# Designing an antibody Fv against an Mrr domain-containing protein

The target is a restriction endonuclease type IV Mrr domain-containing protein from Chloroflexus.

Target sequence (residues unprefixed): MKVTVRDAAAHARRLGYHVIAAEQLRATRCLLVLAEPSGQPFAVLIQRRALITAADVQDFAEMLFLRRLDRGLLIAVDGGFSNEARRTAQELRQATITLATDIPPASGFAPAGLSPVVDLK

Starting Fv (heavy chain H:, light chain L:, each numbered sequentially): VH: EVQLVQSGPEVKKPGASIKVSCRASGYTFTDQNITWVRQAPGQGLEWMGWINPDTGITNSAQKFQGRVTMTTDTSTSTAYMEVRSLRSDDTAVYYCARMVLLDSTGLYLDYWGQGTLVTVSS VL: DIVMTQSPLSLPVTLGQPASISCRSSRGLPVVNGNTQLNWFQQRPGQSPRRLIHNVSNRVSGVPDRFSGSGSRTDFTLKISRVEAEDVGVYYCMQISPGTDTFGQGTKVEIK

The predicted pose of the binder on its target:
Amino acid sequence: MKVTVRDAAAHARRLGYHVIAAEQLRATRCLLVLAEPSGQPFAVLIQRRALITAADVQDFAEMLFLRRLDRGLLIAVDGGFSNEARRTAQELRQATITLATDIPPASGFAPAGLSPVVDLK
Amino acid sequence: EVQLVQSGPEVKKPGASIKVSCRASGYTFTDQNITWVRQAPGQGLEWMGWINPDTGITNSAQKFQGRVTMTTDTSTSTAYMEVRSLRSDDTAVYYCARMVLLDSTGLYLDYWGQGTLVTVSS
Amino acid sequence: DIVMTQSPLSLPVTLGQPASISCRSSRGLPVVNGNTQLNWFQQRPGQSPRRLIHNVSNRVSGVPDRFSGSGSRTDFTLKISRVEAEDVGVYYCMQISPGTDTFGQGTKVEIK
Repeated sequence: MKVTVRDAAAHARRLGYHVIAAEQLRATRCLLVLAEPSGQPFAVLIQRRALITAADVQDFAEMLFLRRLDRGLLIAVDGGFSNEARRTAQELRQATITLATDIPPASGFAPAGLSPVVDLK
Repeated sequence: EVQLVQSGPEVKKPGASIKVSCRASGYTFTDQNITWVRQAPGQGLEWMGWINPDTGITNSAQKFQGRVTMTTDTSTSTAYMEVRSLRSDDTAVYYCARMVLLDSTGLYLDYWGQGTLVTVSS
Repeated sequence: DIVMTQSPLSLPVTLGQPASISCRSSRGLPVVNGNTQLNWFQQRPGQSPRRLIHNVSNRVSGVPDRFSGSGSRTDFTLKISRVEAEDVGVYYCMQISPGTDTFGQGTKVEIK
């Protein structure tokens, strides 16, 4: 199953974000750069994988750095996060990476696991 | 060949503004960030900020926030940096530099403009 | 913001002798795919800065092998194994972080 950047961008707009950039990286992986109307930009990496690893978190941290961003949201579609991935995200010093299963609404950045579910397929 | 060509030297009075241009050639302008750096006479290099020409995202050093505006004109492959409310301690050479990804693992300022001397005096 | 501190600020050297320049950051620098984001530049008198070393130790193309870089986390060193007359100038370390960049104060290398 694909993760299309077109559907992801449309989903982000419905949640109240401005979509600054959108990039299809692979059939199962896309990247958005979003902002709230008066907020600073951040990246959202959306990927379909059964298990998101510490290496995946480190790869996203690299993507953030190369785009000059220091905040990111890593979305697991139909999957979960390893304990090492969670620890890696918590220990990062160069960026703040939040792990989640969906993009939260723009205002009131929701706690993990409470975001509305939208079909990203 | 990559080149960054800046506008010529200027003399300004305190309170005025200056807009320095940096025309890029030899590469796809929107692919790489432009960084602005200044150097007061006899002093070291001071980072001012950067702009992503593709997204329009910018950031500037805290001391310049509110006074510095960085823009681009992609149709002419030109970056601009404007400093408002000039003071005598803004007298410096202003450089633009291209930031590139080297070896897929690091960012670097690989090509620099020739510099633009801005003198602020009453 | 990360503060970069160079020492010494003035470094008189005898031709043919080694020179060593220290750069210290106020906190650990970003690491991307195992590469610490610490760069070195050379500025000869009257010229724009020019590329020297990237990612701590990687000489940029055209840089003589008498220049070497080393270090990790917060402590970095640029060495010139045998100083030549053309090495006169000011050397800067630079860190790159998300959102901000910072130079050291510079080290002026002179022939004594």

All structures and binding effects here are computed predictions, untested by experiment.

## 1. L:S97W

In CDR-L3, L:S97 hydrogen-bonds through its backbone to target R68. The model says tryptophan here greatly weakens the interface, so the starting Fv remains the working design. No reliable pose emerges; the indole may be too bulky.

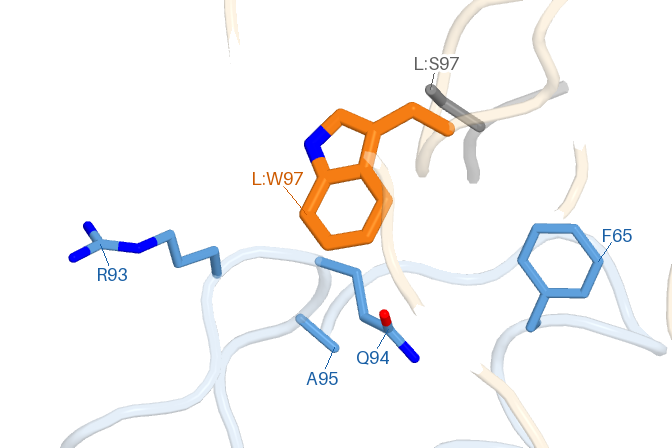
L:S97W overlaid on the earlier pose, with the old side chain gray, the new one orange, and target F65, R93 and Q94 blue. Dashes in these pictures mark polar contacts in a single prediction; the discussion ignores those that don't recur across predictions.

## 2. L:P98S + L:T100V

L:P98 rests against F65, D70 and Q94, while L:T100 grazes R68. Against the working design, this variant loses heavily on predicted affinity and is dropped. Its placement is uncertain, and neither replacement can be blamed alone.

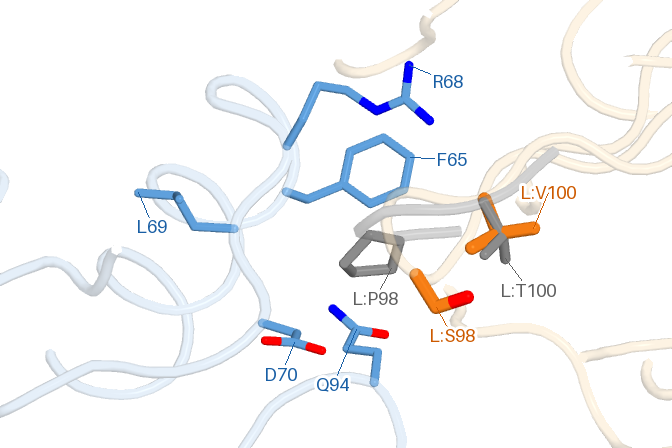
L:P98S + L:T100V overlaid on the earlier pose, near F65, R68, D70 and Q94.

## 3. L:I96D + L:T100S

L:I96 lies against F65, and L:T100 just reaches R68. The pair produces much looser predicted binding than the working design and is discarded. No dependable contacts emerge, but placing a charge beside a phenyl ring is plausibly costly.

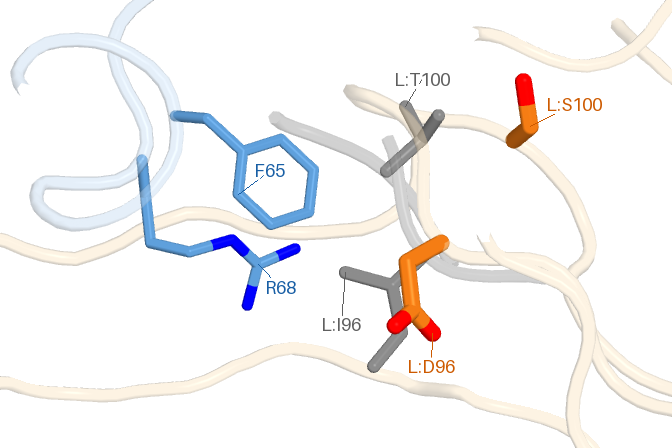
L:I96D + L:T100S overlaid on the earlier pose, near F65 and R68.

## 4. L:P98S + L:T100Q

The proline touching F65, D70 and Q94 again becomes serine, while the threonine near R68 becomes glutamine. So, variant versus working design: predicted binding is about the same, and nothing carries forward.

L:S98 contacts Q94 and hydrogen-bonds to its backbone, L:Q100 makes no lasting contact, and H:L102 gains R67. Since L:P98S is tolerated here, variant 2 probably suffers from its valine, alone or combined with the serine.

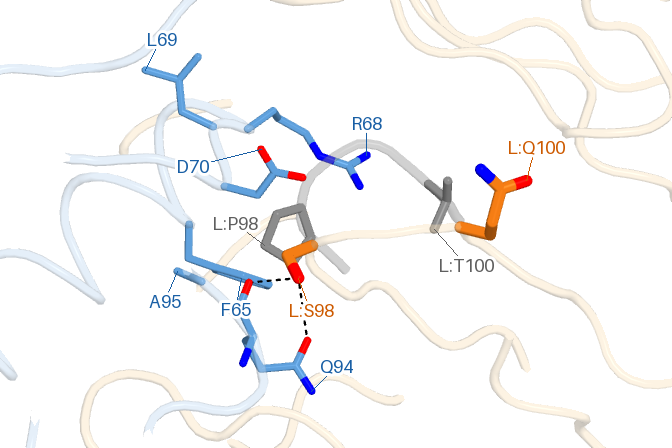
L:P98S + L:T100Q near F65, R68, D70 and Q94.

## 5. L:I96M

The isoleucine against F65 now becomes methionine. In the model, the change seems to hurt badly, so isoleucine stays. The complex cannot be placed reliably. Hydrophobicity alone is apparently insufficient, and the branched shape may matter.

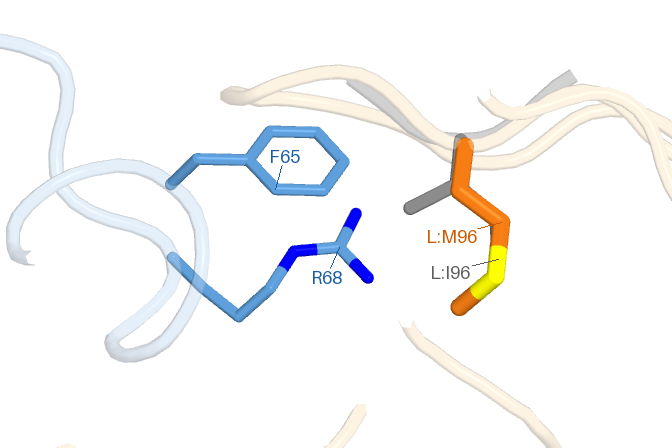
L:I96M near F65 and R68.

## 6. H:W50Q

In CDR-H2, H:W50 leans on R68. The model says glutamine leaves the interface about as strong, and the working design is unchanged. H:Q50 still meets R68, suggesting that the aromatic ring is dispensable. Elsewhere, L:N33 gains a hydrogen bond to E62 and H:T55 loses I20.

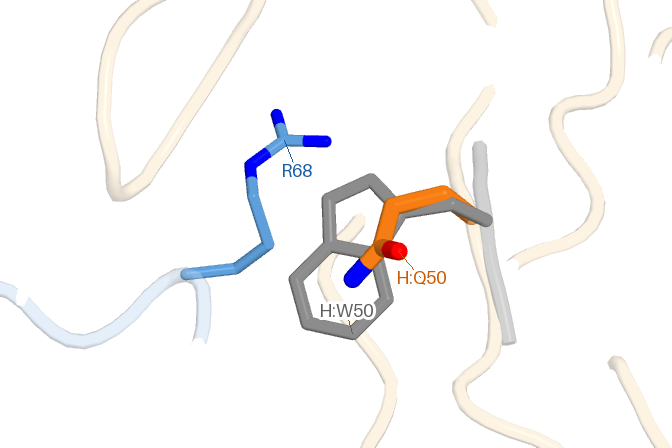
H:W50Q beside R68.

## 7. L:D101S

L:D101 in CDR-L3 forms a salt bridge with R68. Against the working design, the serine variant loses by a wide margin on predicted affinity and is rejected. No trustworthy pose remains. Neutral serine cannot balance the arginine's charge, so that pairing probably anchors the complex.

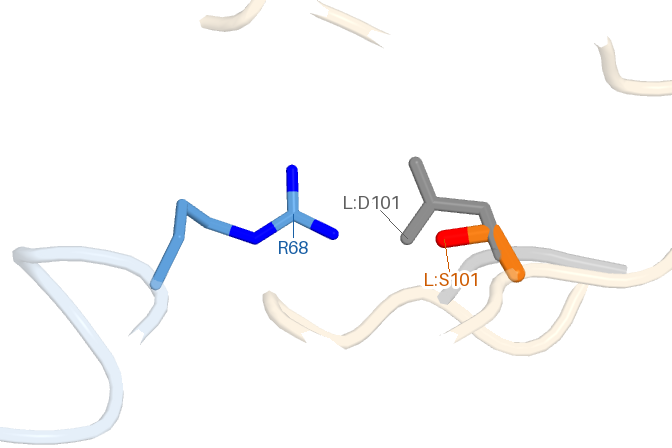
L:D101S overlaid on the earlier pose, beside R68.

## 8. L:P30L + L:V32D

In CDR-L1, L:P30 touches F65 and Q94, and L:V32 touches E62 and F65. These replacements produce far looser predicted binding, so the working design stands. The pose is unresolved. Aspartate could repel E62, or losing proline could relax the loop; this variant cannot separate the two.

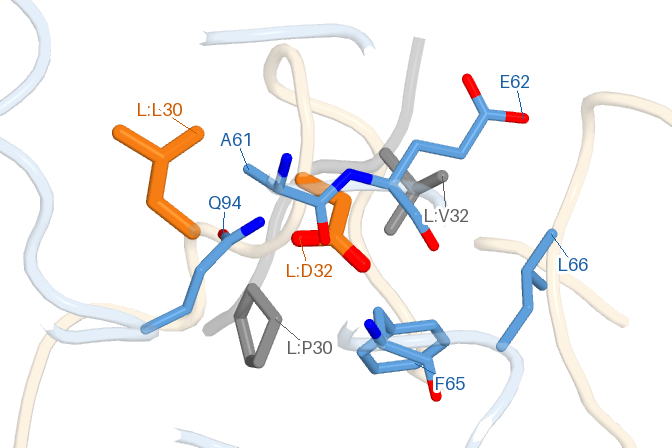
L:P30L + L:V32D overlaid on the earlier pose, near E62, F65 and Q94.

## 9. L:S97M

Methionine replaces the serine whose backbone bonds to R68. So, relative to the working design, the variant is expected to bind more weakly, and serine stays.

The backbone bond survives, L:M97 reaches Q94, and L:P98 gains packing with R68. These contacts do not explain the loss, although the results for methionine and tryptophan together suggest a preference for small residues.

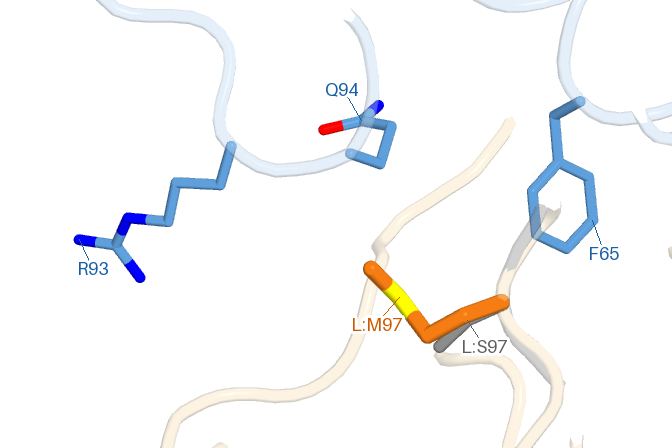
L:S97M near F65, R93 and Q94.

## 10. H:L101I + H:D103S

In CDR-H3, H:L101 sits against L66, while H:D103 has no persistent partner on the target. The change seems to help predicted binding, and this variant becomes the working design.

H:I101 keeps the L66 contact, and H:S103 brushes E62 and L66. Removing a negative charge near E62 may ease repulsion, but neither replacement is tested alone.

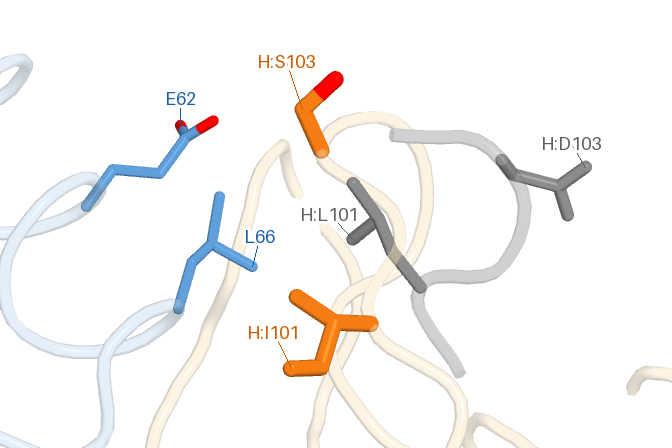
H:L101I + H:D103S near E62 and L66.

## 11. L:G99K

L:G99 in CDR-L3 has only glancing contact with R68. The model says lysine strengthens the interface, so it joins the working design.

L:K99 lies against D70, where opposite charges probably help, although no salt bridge appears. CDR-H3 contacts shift too: H:L102 meets L66 and R67 and forms a backbone-to-backbone hydrogen bond with L66, while H:I101 loses its packing there.

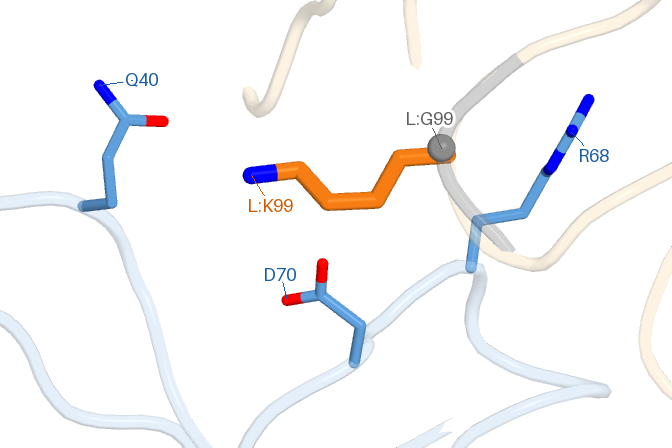
L:G99K near Q40, R68 and D70.

## 12. L:V32I

L:V32 contacts E62 and F65. Against the working design, the isoleucine variant roughly ties on predicted affinity, and valine stays. Isoleucine touches the same residues, so its extra carbon appears tolerated without adding anything useful.

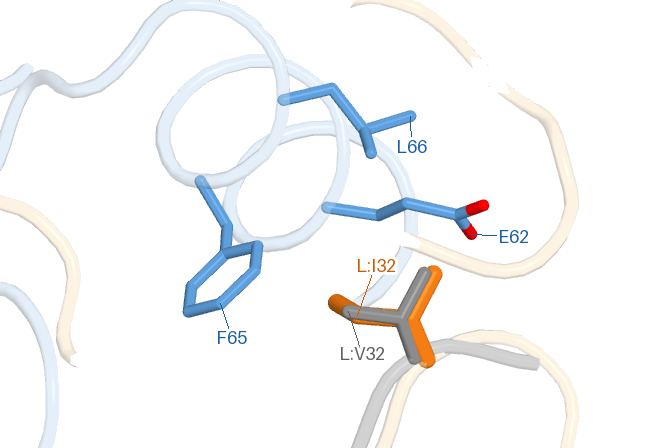
L:V32I near E62, F65 and L66.

## 13. H:I101N

H:I101 now only skims L66. Asparagine produces predicted binding about equivalent to the working design and is not adopted. H:N101 packs against L66 and L:I96 regains F65, but H:M99 loses its packing with R68, and H:L102 its packing and bond with L66. Gains and losses may cancel.

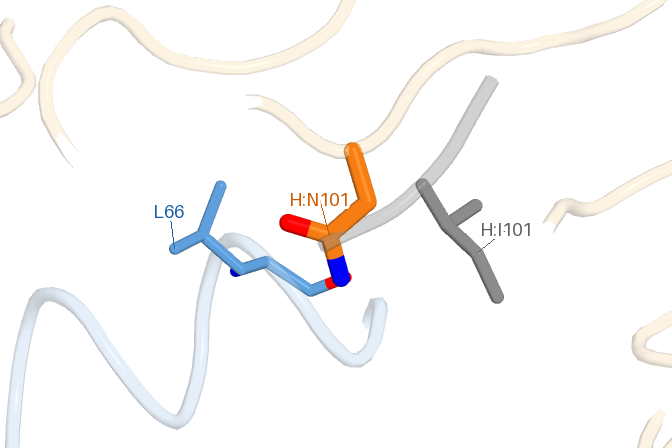
H:I101N beside L66.

## 14. H:L107P

H:L107 in CDR-H3 spans F65, L66 and R68. So, proline versus the working design: predicted binding is far weaker, and leucine stays. The model settles on no clear pose. Proline shortens the hydrophobic reach and restricts the backbone, and either could be responsible.

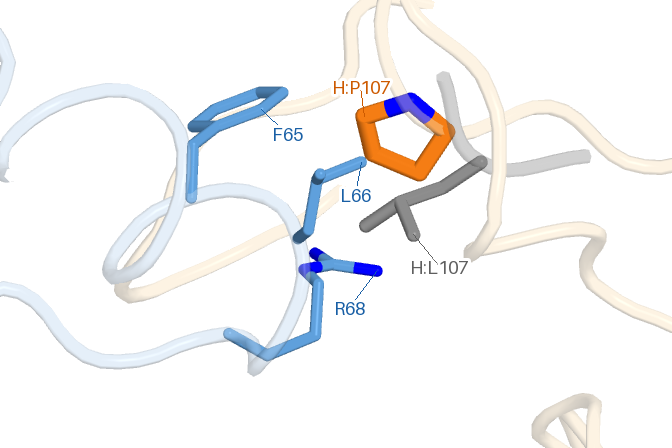
H:L107P near F65, L66 and R68.

## 15. H:N33D + H:G106A

H:N33 in CDR-H1 lightly touches R68, as H:G106 in CDR-H3 does L66. The change seems to hurt predicted binding severely and is dropped.

H:D33 still only grazes R68, forming no salt bridge, and H:A106 has no stable contact. H:I101 gains packing with L66 and L:I96 with F65, while H:M99 loses R68 and H:L102 loses its packing and bond with L66. Similar shifts are harmless in variant 13, so the contacts do not explain this result.

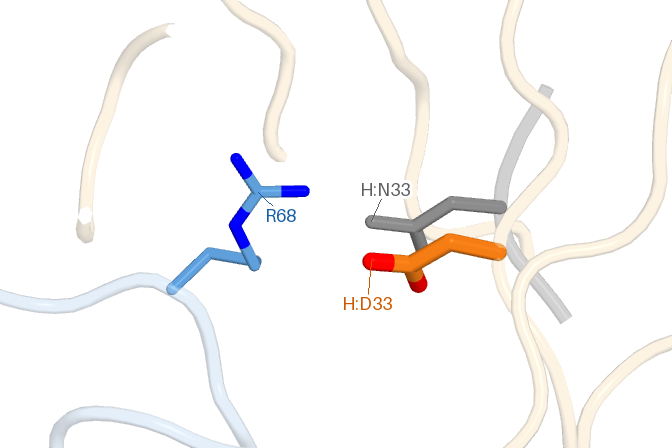
H:N33D beside R68.

## 16. H:S104G

H:S104 in CDR-H3 scarcely reaches E62. The model says glycine strengthens the interface, and it enters the working design.

The H:G104 backbone hydrogen-bonds to E62, perhaps because glycine permits a conformation that serine disfavors. H:I101 regains its packing with L66, while H:L102 gives up its contacts with L66 and R67, including the backbone bond.

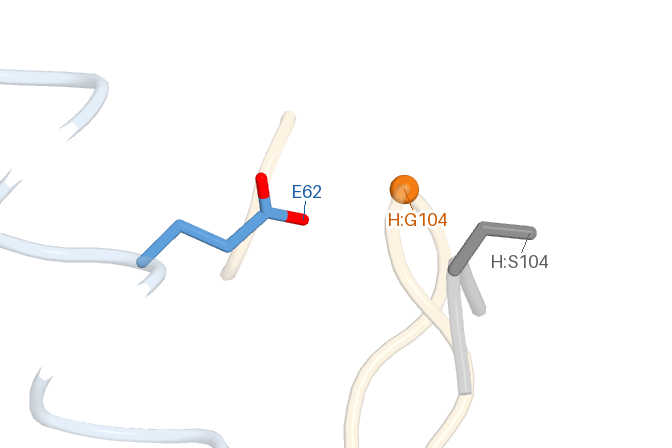
H:S104G beside E62.

## 17. H:M99R

H:M99 in CDR-H3 now makes marginal contact with R68. Against the working design, the arginine variant loses heavily on predicted affinity and is discarded. No credible pose is found, but repulsion from target R68 is a reasonable explanation.

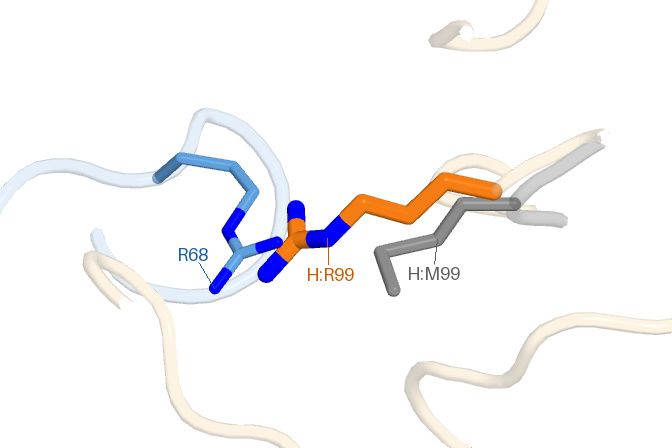
H:M99R overlaid on the earlier pose, beside R68.

## What the target wants from a binder

The best design carries H:L101I + H:D103S + H:S104G + L:G99K. It is predicted to bind far better than the starting Fv, with a confidently modeled interface.

Final sequence: VH: EVQLVQSGPEVKKPGASIKVSCRASGYTFTDQNITWVRQAPGQGLEWMGWINPDTGITNSAQKFQGRVTMTTDTSTSTAYMEVRSLRSDDTAVYYCARMVILSGTGLYLDYWGQGTLVTVSS VL: DIVMTQSPLSLPVTLGQPASISCRSSRGLPVVNGNTQLNWFQQRPGQSPRRLIHNVSNRVSGVPDRFSGSGSRTDFTLKISRVEAEDVGVYYCMQISPKTDTFGQGTKVEIK

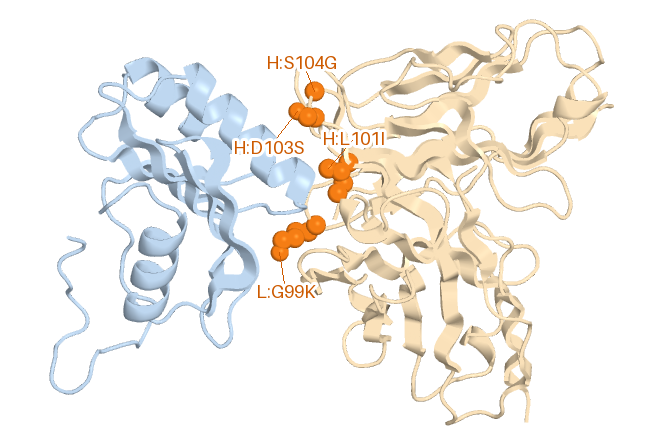
The final complex, with the target pale blue, the binder pale orange, and side chains that differ from the start as orange spheres.

The predictions favor nonpolar cover over the target's helical F65 and L66, supplied by H:L107, H:I101, L:P30, L:V32 and L:P98. They also favor isoleucine at L:96, although its F65 contact comes and goes. Some positions are forgiving: L:32 accepts isoleucine, H:101 asparagine, and H:50, beside R68, glutamine.

At the target's loop, they favor complementary charges, with acidic L:D101 at R68 and basic L:K99 at D70, alongside small L:S97, whose backbone bonds to R68. Near E62, they favor flexible H:G104 and possibly a neutral residue at H:103.

They argue against bulk at L:97, removing the acid at L:101, proline at H:107 and arginine at H:99. More tentatively, because the evidence comes from paired replacements, they discourage valine at L:100 and new acidic side chains beside F65 or E62.